Mutating a minibinder against an Alistipes lipocalin

The target was a lipocalin family protein from an uncultured Alistipes species. Its binding site lay across several β-strands and their adjoining loops, a largely acidic surface with some basic and hydrophobic side chains mixed in. The binder was a 92-residue miniprotein. None of these binders was made or assayed, and every structure and binding effect described here is a prediction.

Target sequence: MKKLLFFAAALFAAVSFSACSDDDNFDAGSIVGTWQYVREVGYEISHGEREDYDETINHQMLYTFNENGSGKLSEYGSDDNTFTWSMSGGNQLTISFTDEIDRARTYTIVKLTSSEMQLFYHIKALDEHGREFEQKFTMYFTR

Starting binder: SPGRFRIIQASIEGESLDELIALLIEKLRIVDIETLEVEEKEDDDGNIIYVIRMEAYNARTGRLFEYTVYAKPEEDDDGTTYKVINIIEAAQ

Folding the sequences together gives this model.
Amino acid sequence: MKKLLFFAAALFAAVSFSACSDDDNFDAGSIVGTWQYVREVGYEISHGEREDYDETINHQMLYTFNENGSGKLSEYGSDDNTFTWSMSGGNQLTISFTDEIDRARTYTIVKLTSSEMQLFYHIKALDEHGREFEQKFTMYFTR
Amino acid sequence: SPGRFRIIQASIEGESLDELIALLIEKLRIVDIETLEVEEKEDDDGNIIYVIRMEAYNARTGRLFEYTVYAKPEEDDDGTTYKVINIIEAAQ
């Protein structure tokens, strides 16, 4: 309570407008359309061993989001993969590909403009010895 | 990415290891198994962990993967239930 007032006092005119507009700004209608997946940046840990990467997608890889909550992934040289999608919490995007196991991933939307989208993902697991499996990355899209 | 694995979050359990494996084959959409291996191990606390390894083709992609499934037994009045902890899918 009191620390909030100190921040408000220091950023009084700017913080109140900025804080309200940033947390839950992403509209589902802004996602609708076709996006080219262009870059992935992050790291993977396998049995406690880390590998960092920054990869450019050098082929057509298109995510299409339809208004009805359906979508598809179209990749050069592969059959289309259908999925469903939904948003929650104003900045969470869940994509669930059509298969028998729920392969849903919930991403955090960290950027969404008319031409750019960035989706963040982080997941952890352990092996039988308590050594880490981890994936933490950002996907970059343009249209 | 060079490491090419996927952590799969799934709530799968069976009344036997054979039933668990059958459910895994169905849920992961496995269409052809090259190898299948089950090991019983202990974690650092002495708890039993099953490690199920499958080299298998996936119907979704048609590609060969190595699946490593970690599962634990849970005892109750009616017997043992085998529950998935983690699934790791790695491209070959």

In the starting model, the binder's first strand lay against the target's strands, with binder F5 hydrogen-bonded through the backbone to target Q135. Other binder strands met the target stretch from A125 to F133. All mutations were in the binder, and each mutant was compared with the current lead, initially this starting design.

1. The R4K mutant was predicted to keep the affinity of the current lead. In the binder's N-terminal loop, R4 had only grazed target E44. The lysine made a backbone hydrogen bond to that residue, and binder P2 came to rest on target E55. The swap preserved a long, positive side chain beside an acidic surface, and the added contacts brought no clear benefit, so it was not kept.

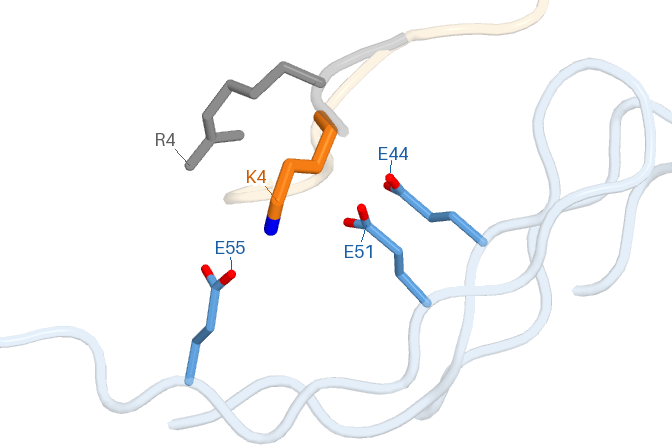
R4K near target E44, E51 and E55, with the old side chain in gray, the new one in orange and target residues in blue. Only one of the repeated predictions is pictured each time, with dashes for its possible hydrogen bonds; some don't hold up in repeat predictions, and the text doesn't count them.

2. When E26K was introduced, predicted binding was left essentially unchanged. Position 26, in the binder's first helix, had no persistent contact with the target as either glutamate or lysine, which probably explains why reversing its charge mattered so little. Binder R29 picked up a salt bridge to target D99, but the starting design remained the lead.

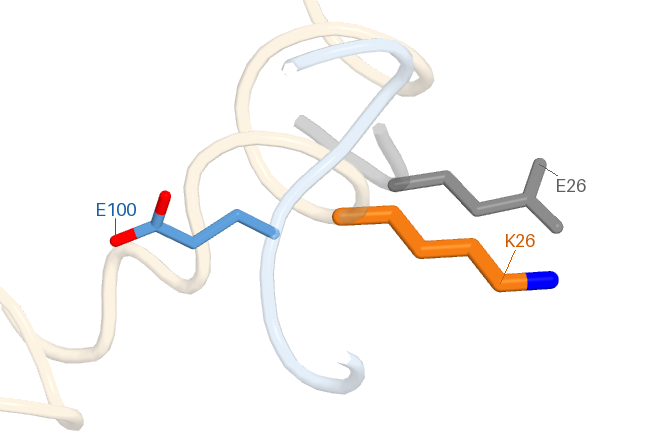
E26K, shown with target E100.

3. Carrying G3H, the binder formed a stronger modelled interaction than the current lead did. The glycine, in the N-terminal loop, had only brushed target E44. The histidine hydrogen-bonded to target E40 and Y53 and packed against E40, E44 and F137, while the binder shifted and its P2 settled on target E55. An imidazole offers both polar nitrogens and a flat face, which seemed well suited to this patch of carboxylates and aromatic rings. This mutant became the lead.

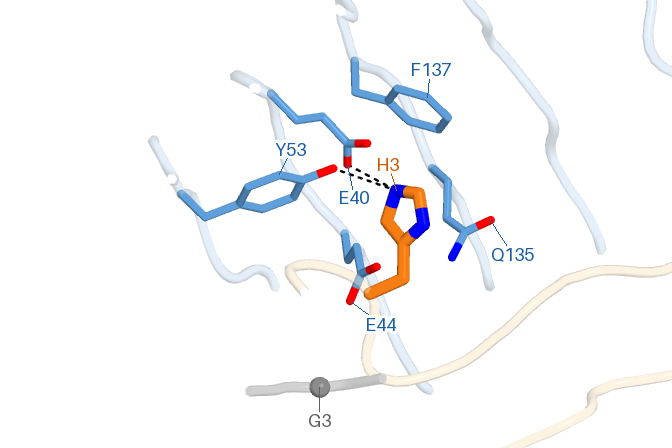
G3H among target E40, E44, Y53, Q135 and F137, with the old binder superimposed on the new pose.

4. With I88V, predicted binding went down. I88, on the binder's fifth strand, packed against target F133, and the valine still did so from a shifted pose. Valine is one carbon smaller, so it may have covered the ring less completely, although the contacts alone did not show this. Isoleucine stayed.

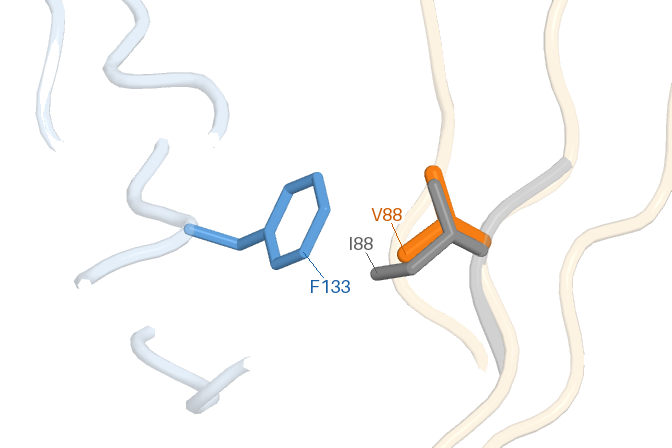
I88V beside target F133.

5. The E42D mutant was expected to bind about as well as the current lead. Neither acid at this position on the binder's second strand made a lasting contact with the target. The pose moved, bringing binder D44 against target H129 and binder I49 against target E128, but these peripheral contacts made no evident difference, and the mutation was dropped.

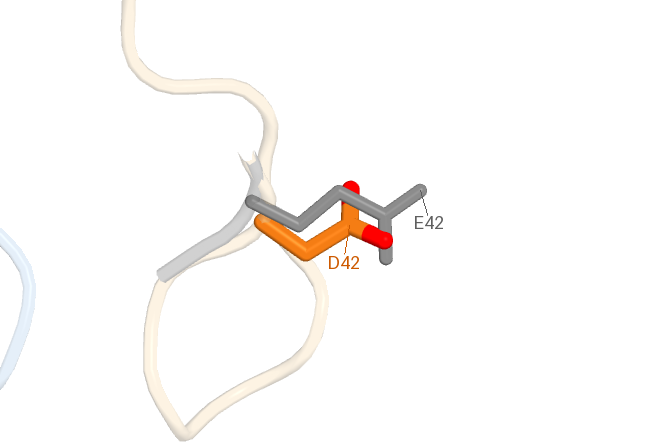
E42D, with no target residue near enough to be drawn.

6. Introducing D43N left computed binding much as it was. Also on the second strand, the aspartate only skimmed target E128, as did the asparagine after a shift in pose. Removing a negative charge near a glutamate can relieve repulsion, but this pair was probably too loosely associated for that to count. The lead was unchanged.

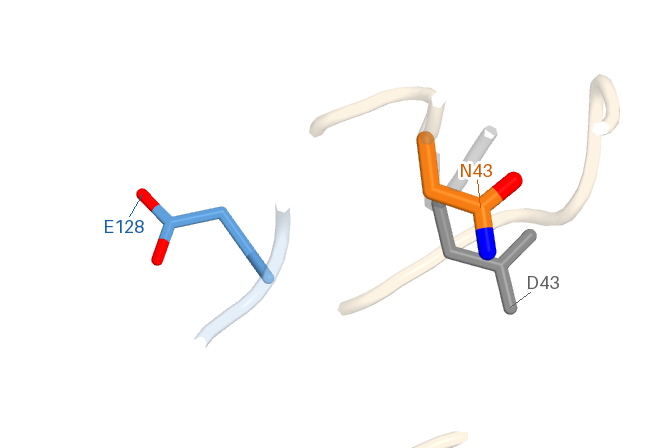
D43N near target E128.

7. With F5A, the modelled interaction was far weaker than that of the current lead. On the binder's first strand, F5 had packed against target E44, I45, F133 and Q135, as well as making its backbone hydrogen bond to Q135. The alanine mutant could not be placed on the target with any confidence, so its contacts could not be read. Alanine retains the same backbone groups, which suggested that the ring's packing was what held this strand in place. F5 was retained.

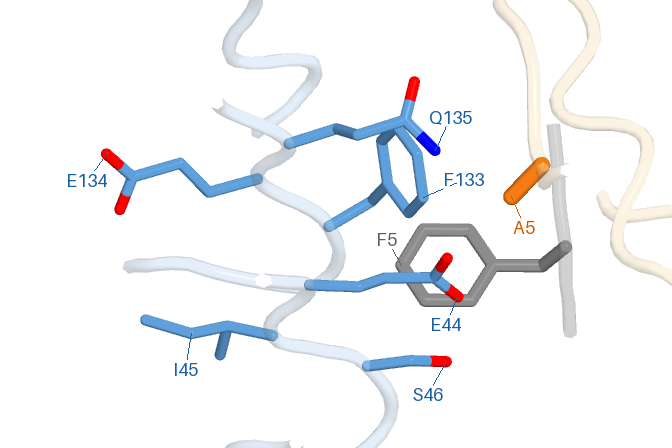
F5A with target E44, I45, S46, F133, E134 and Q135.

8. Predicted binding stayed put with Q9M. The glutamine, in the loop following the first strand, had rested on target I123, whereas the methionine made only glancing contact with I123 and D102. As the pose shifted, binder I49 gained packing on target E128 and binder I7 lost it on target A125. The more hydrophobic side chain apparently found no better seat, and it was not adopted.

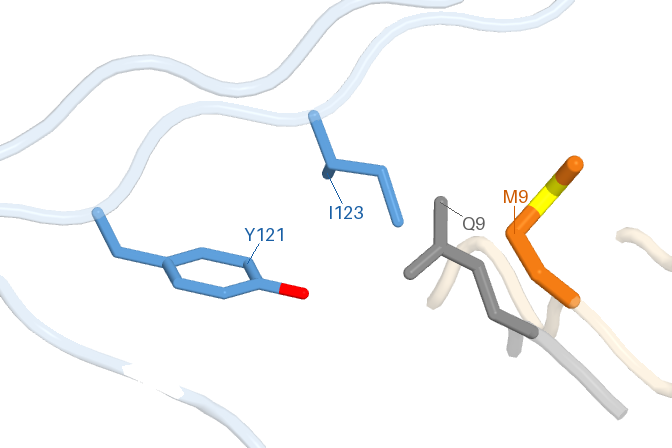
Q9M near target Y121 and I123.

9. The R4V mutant was predicted to lose affinity. In the current lead, R4 made a backbone hydrogen bond to target E44 and salt bridges to E44 and E51. Valine lost these and hardly reached E44. The shifted pose added a hydrogen bond from binder H3 to target E44, packing of binder I49 on target E128 and a salt bridge from binder R60 to target D99, without making up the deficit. A short, β-branched residue may have suited this loop poorly, though this mutant could not separate shape from charge. Arginine stayed.

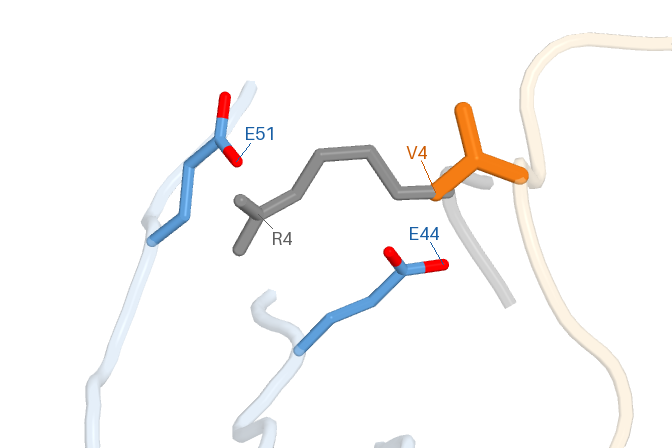
R4V near target E44 and E51.

10. When R6F was introduced, computed binding was weakened. R6, on the first strand, formed a salt bridge with target E100 but also lay close to the like charges of target R103 and R105. Phenylalanine removed that repulsion and packed on both arginines. However, the salt bridge went, and in the shifted pose binder R60 also lost its packing and salt bridge with target E100, while binder I7 came off target F133. These combined losses probably outweighed the local gain, and the mutation was rejected.

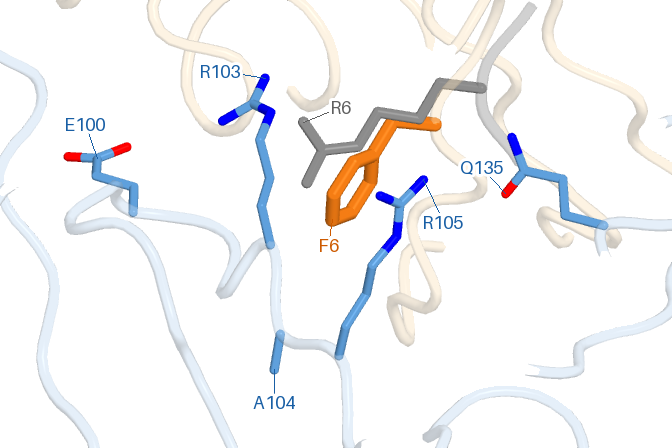
R6F with target E100, R103, R105 and Q135.

11. Carrying I49H, the binder made a weaker predicted interaction than the current lead. The isoleucine, on the third strand, was only just in contact with target E128, and the histidine packed against it more fully. The pose shifted, though, and the salt bridge between binder K41 and target E128 disappeared. The ring may have crowded out a better partner for that carboxylate, and I49 was kept.

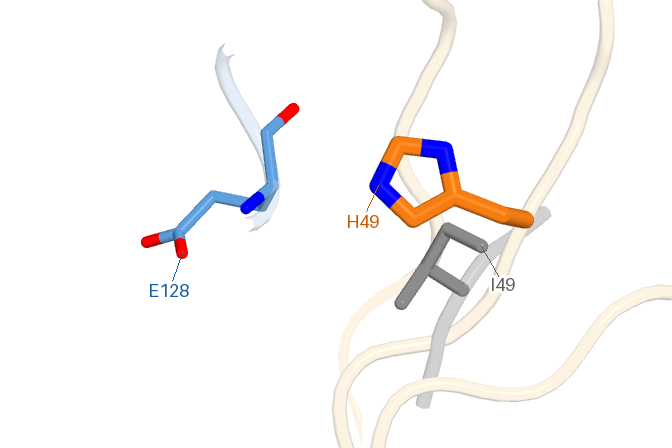
I49H beside target E128.

12. With I7L, modelled binding fell. From the first strand, I7 had packed on target I123, A125, F133 and E134, but leucine held on to only I123 and A125. The binder moved, and its V51 and N86 lost their packing on target E128 and A125, respectively. Since the two side chains are isomers, shape was the likely cause, and isoleucine's β-branch also tends to favor a strand. The lead stood.

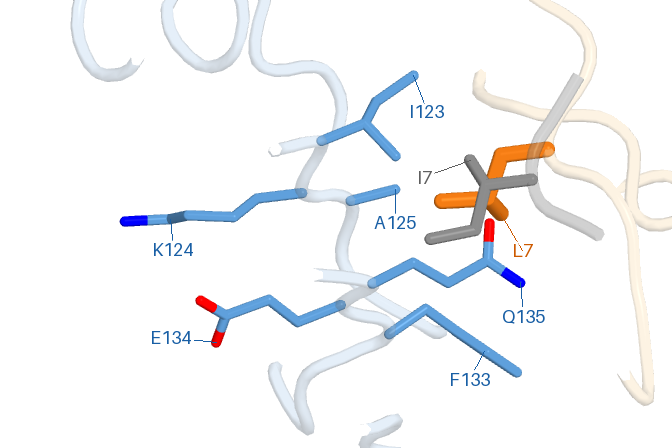
I7L with target I123, A125, F133 and E134.

13. The I88W mutant was predicted to lose a great deal of affinity. Where isoleucine had sat against target F133, tryptophan gave no reliable docked arrangement at all. The indole was probably too bulky for the space. Taken with the loss on shrinking to valine, this suggested a narrow size preference at position 88, which remained isoleucine.

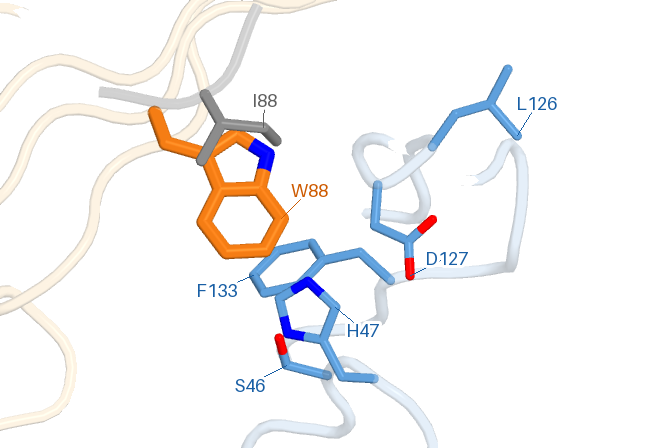
I88W with target S46, H47, L126, D127 and F133.

14. Introducing K27A made essentially no difference to predicted binding. The lysine, in the first helix, had leaned on target I101, and alanine kept only a faint contact in a shifted pose. That packing therefore seemed dispensable, but removing it gained nothing, and the mutation was not carried forward.

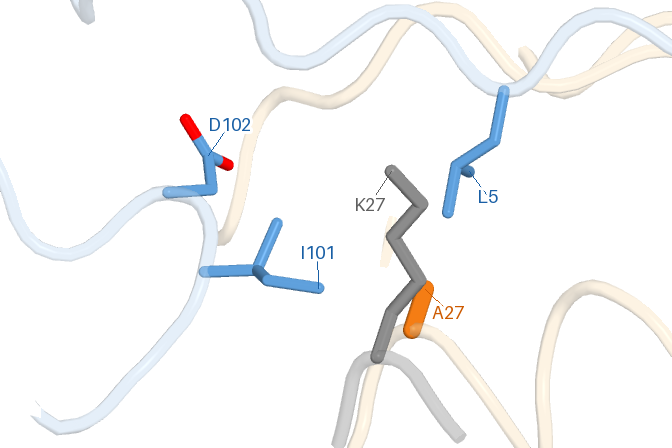
K27A near target I101 and D102.

15. With Q9L, the modelled interaction matched that of the current lead. Leucine packed on target I123, as glutamine had. The pose shifted and binder R6 lost its salt bridge to target E100. A better hydrophobic match may have offset that loss, or neither change may have mattered much. The G3H design remained the lead.

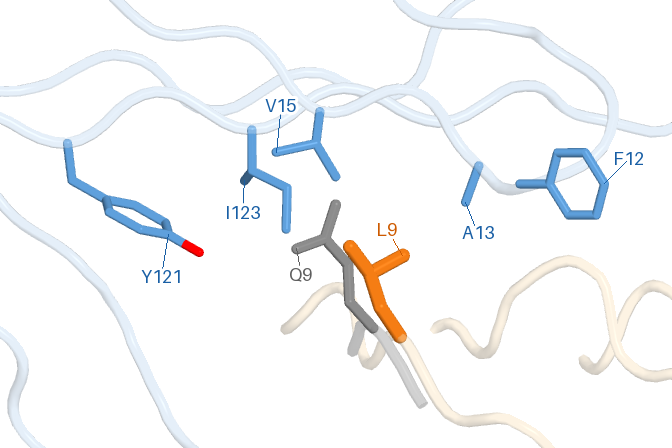
Q9L with target Y121 and I123 among the residues drawn.

16. Predicted binding went up with I85Q. Neither residue at this position on the fifth strand contacted the target consistently, so the effect was presumably indirect. In the shifted pose, binder H3 hydrogen-bonded to target E44, binder Q9 hydrogen-bonded to the backbone of target K124, and binder D44 packed on target H129. Better overall seating was plausible, but the contacts did not reveal how the glutamine brought it about. G3H/I85Q became the lead.

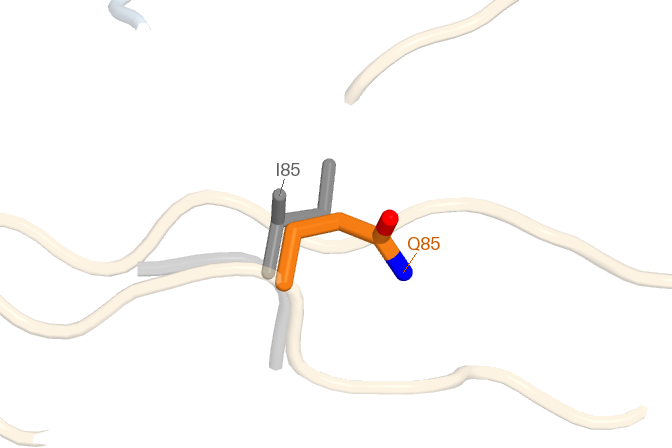
I85Q, with no target residue within drawing range.

17. The R4M mutant was expected to retain the affinity of the current lead. Arginine had made a backbone hydrogen bond to target E44 and a salt bridge to target E51, while methionine merely grazed E44. The charge thus appeared unnecessary, at least in this background. Lysine and methionine had both been tolerated and valine had not, pointing to a preference for a long, flexible side chain. Arginine was kept.

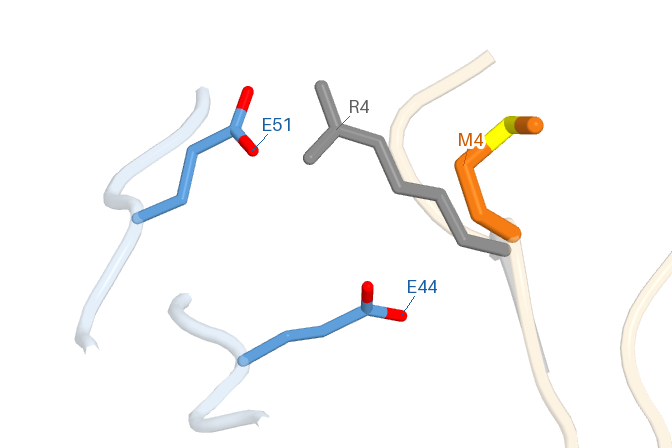
R4M near target E44 and E51.

18. When Q9L was introduced into the G3H/I85Q lead, predicted binding improved. Leucine kept the packing on target I123 but gave up the glutamine's hydrogen bond to the backbone of target K124. Binder F5 also lost contact with target I45, as did binder D44 with target H129. These losses did not explain the gain, although leucine may have made a better nonpolar partner for I123. The same mutation had been neutral before I85Q, so its benefit seemed to depend on that background. It was carried forward.

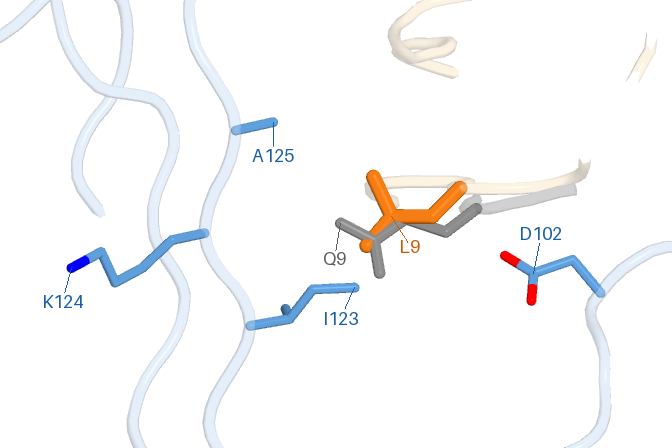
Q9L with target D102, I123, K124 and A125.

The best design overall was G3H/Q9L/I85Q, which had a confidently modelled interface and was predicted to bind far better than the starting binder.

Final binder: SPHRFRIILASIEGESLDELIALLIEKLRIVDIETLEVEEKEDDDGNIIYVIRMEAYNARTGRLFEYTVYAKPEEDDDGTTYKVQNIIEAAQ

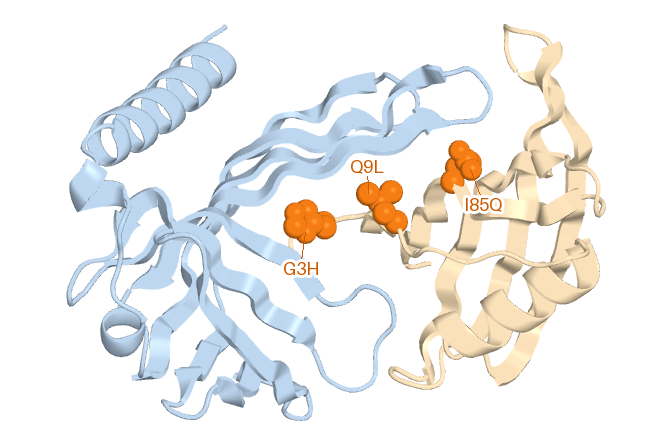
The final complex, with the target in pale blue, the binder in pale orange and the side chains that differ from the start as orange spheres.

For this target, the predictions favored a hydrophobic core of closely matched shape around target F133: an aromatic ring at binder position 5, which also packed on target E44 and Q135, and isoleucines at 7 and 88. Beside that core, they favored histidine at 3 to engage target E40, Y53 and F137, a long, flexible residue at 4, and leucine at 9 against target I123 when paired with glutamine at 85. At the edges, the models suggested preserving the salt bridges from binder K41 to target E128 and from binder R60 to target E100, while binder positions 26, 27, 42 and 43 tolerated the changes tried. The predictions argued most strongly against removing the ring at 5 or putting tryptophan at 88, and also against valine at 4 or 88, phenylalanine at 6, leucine at 7 and histidine at 49.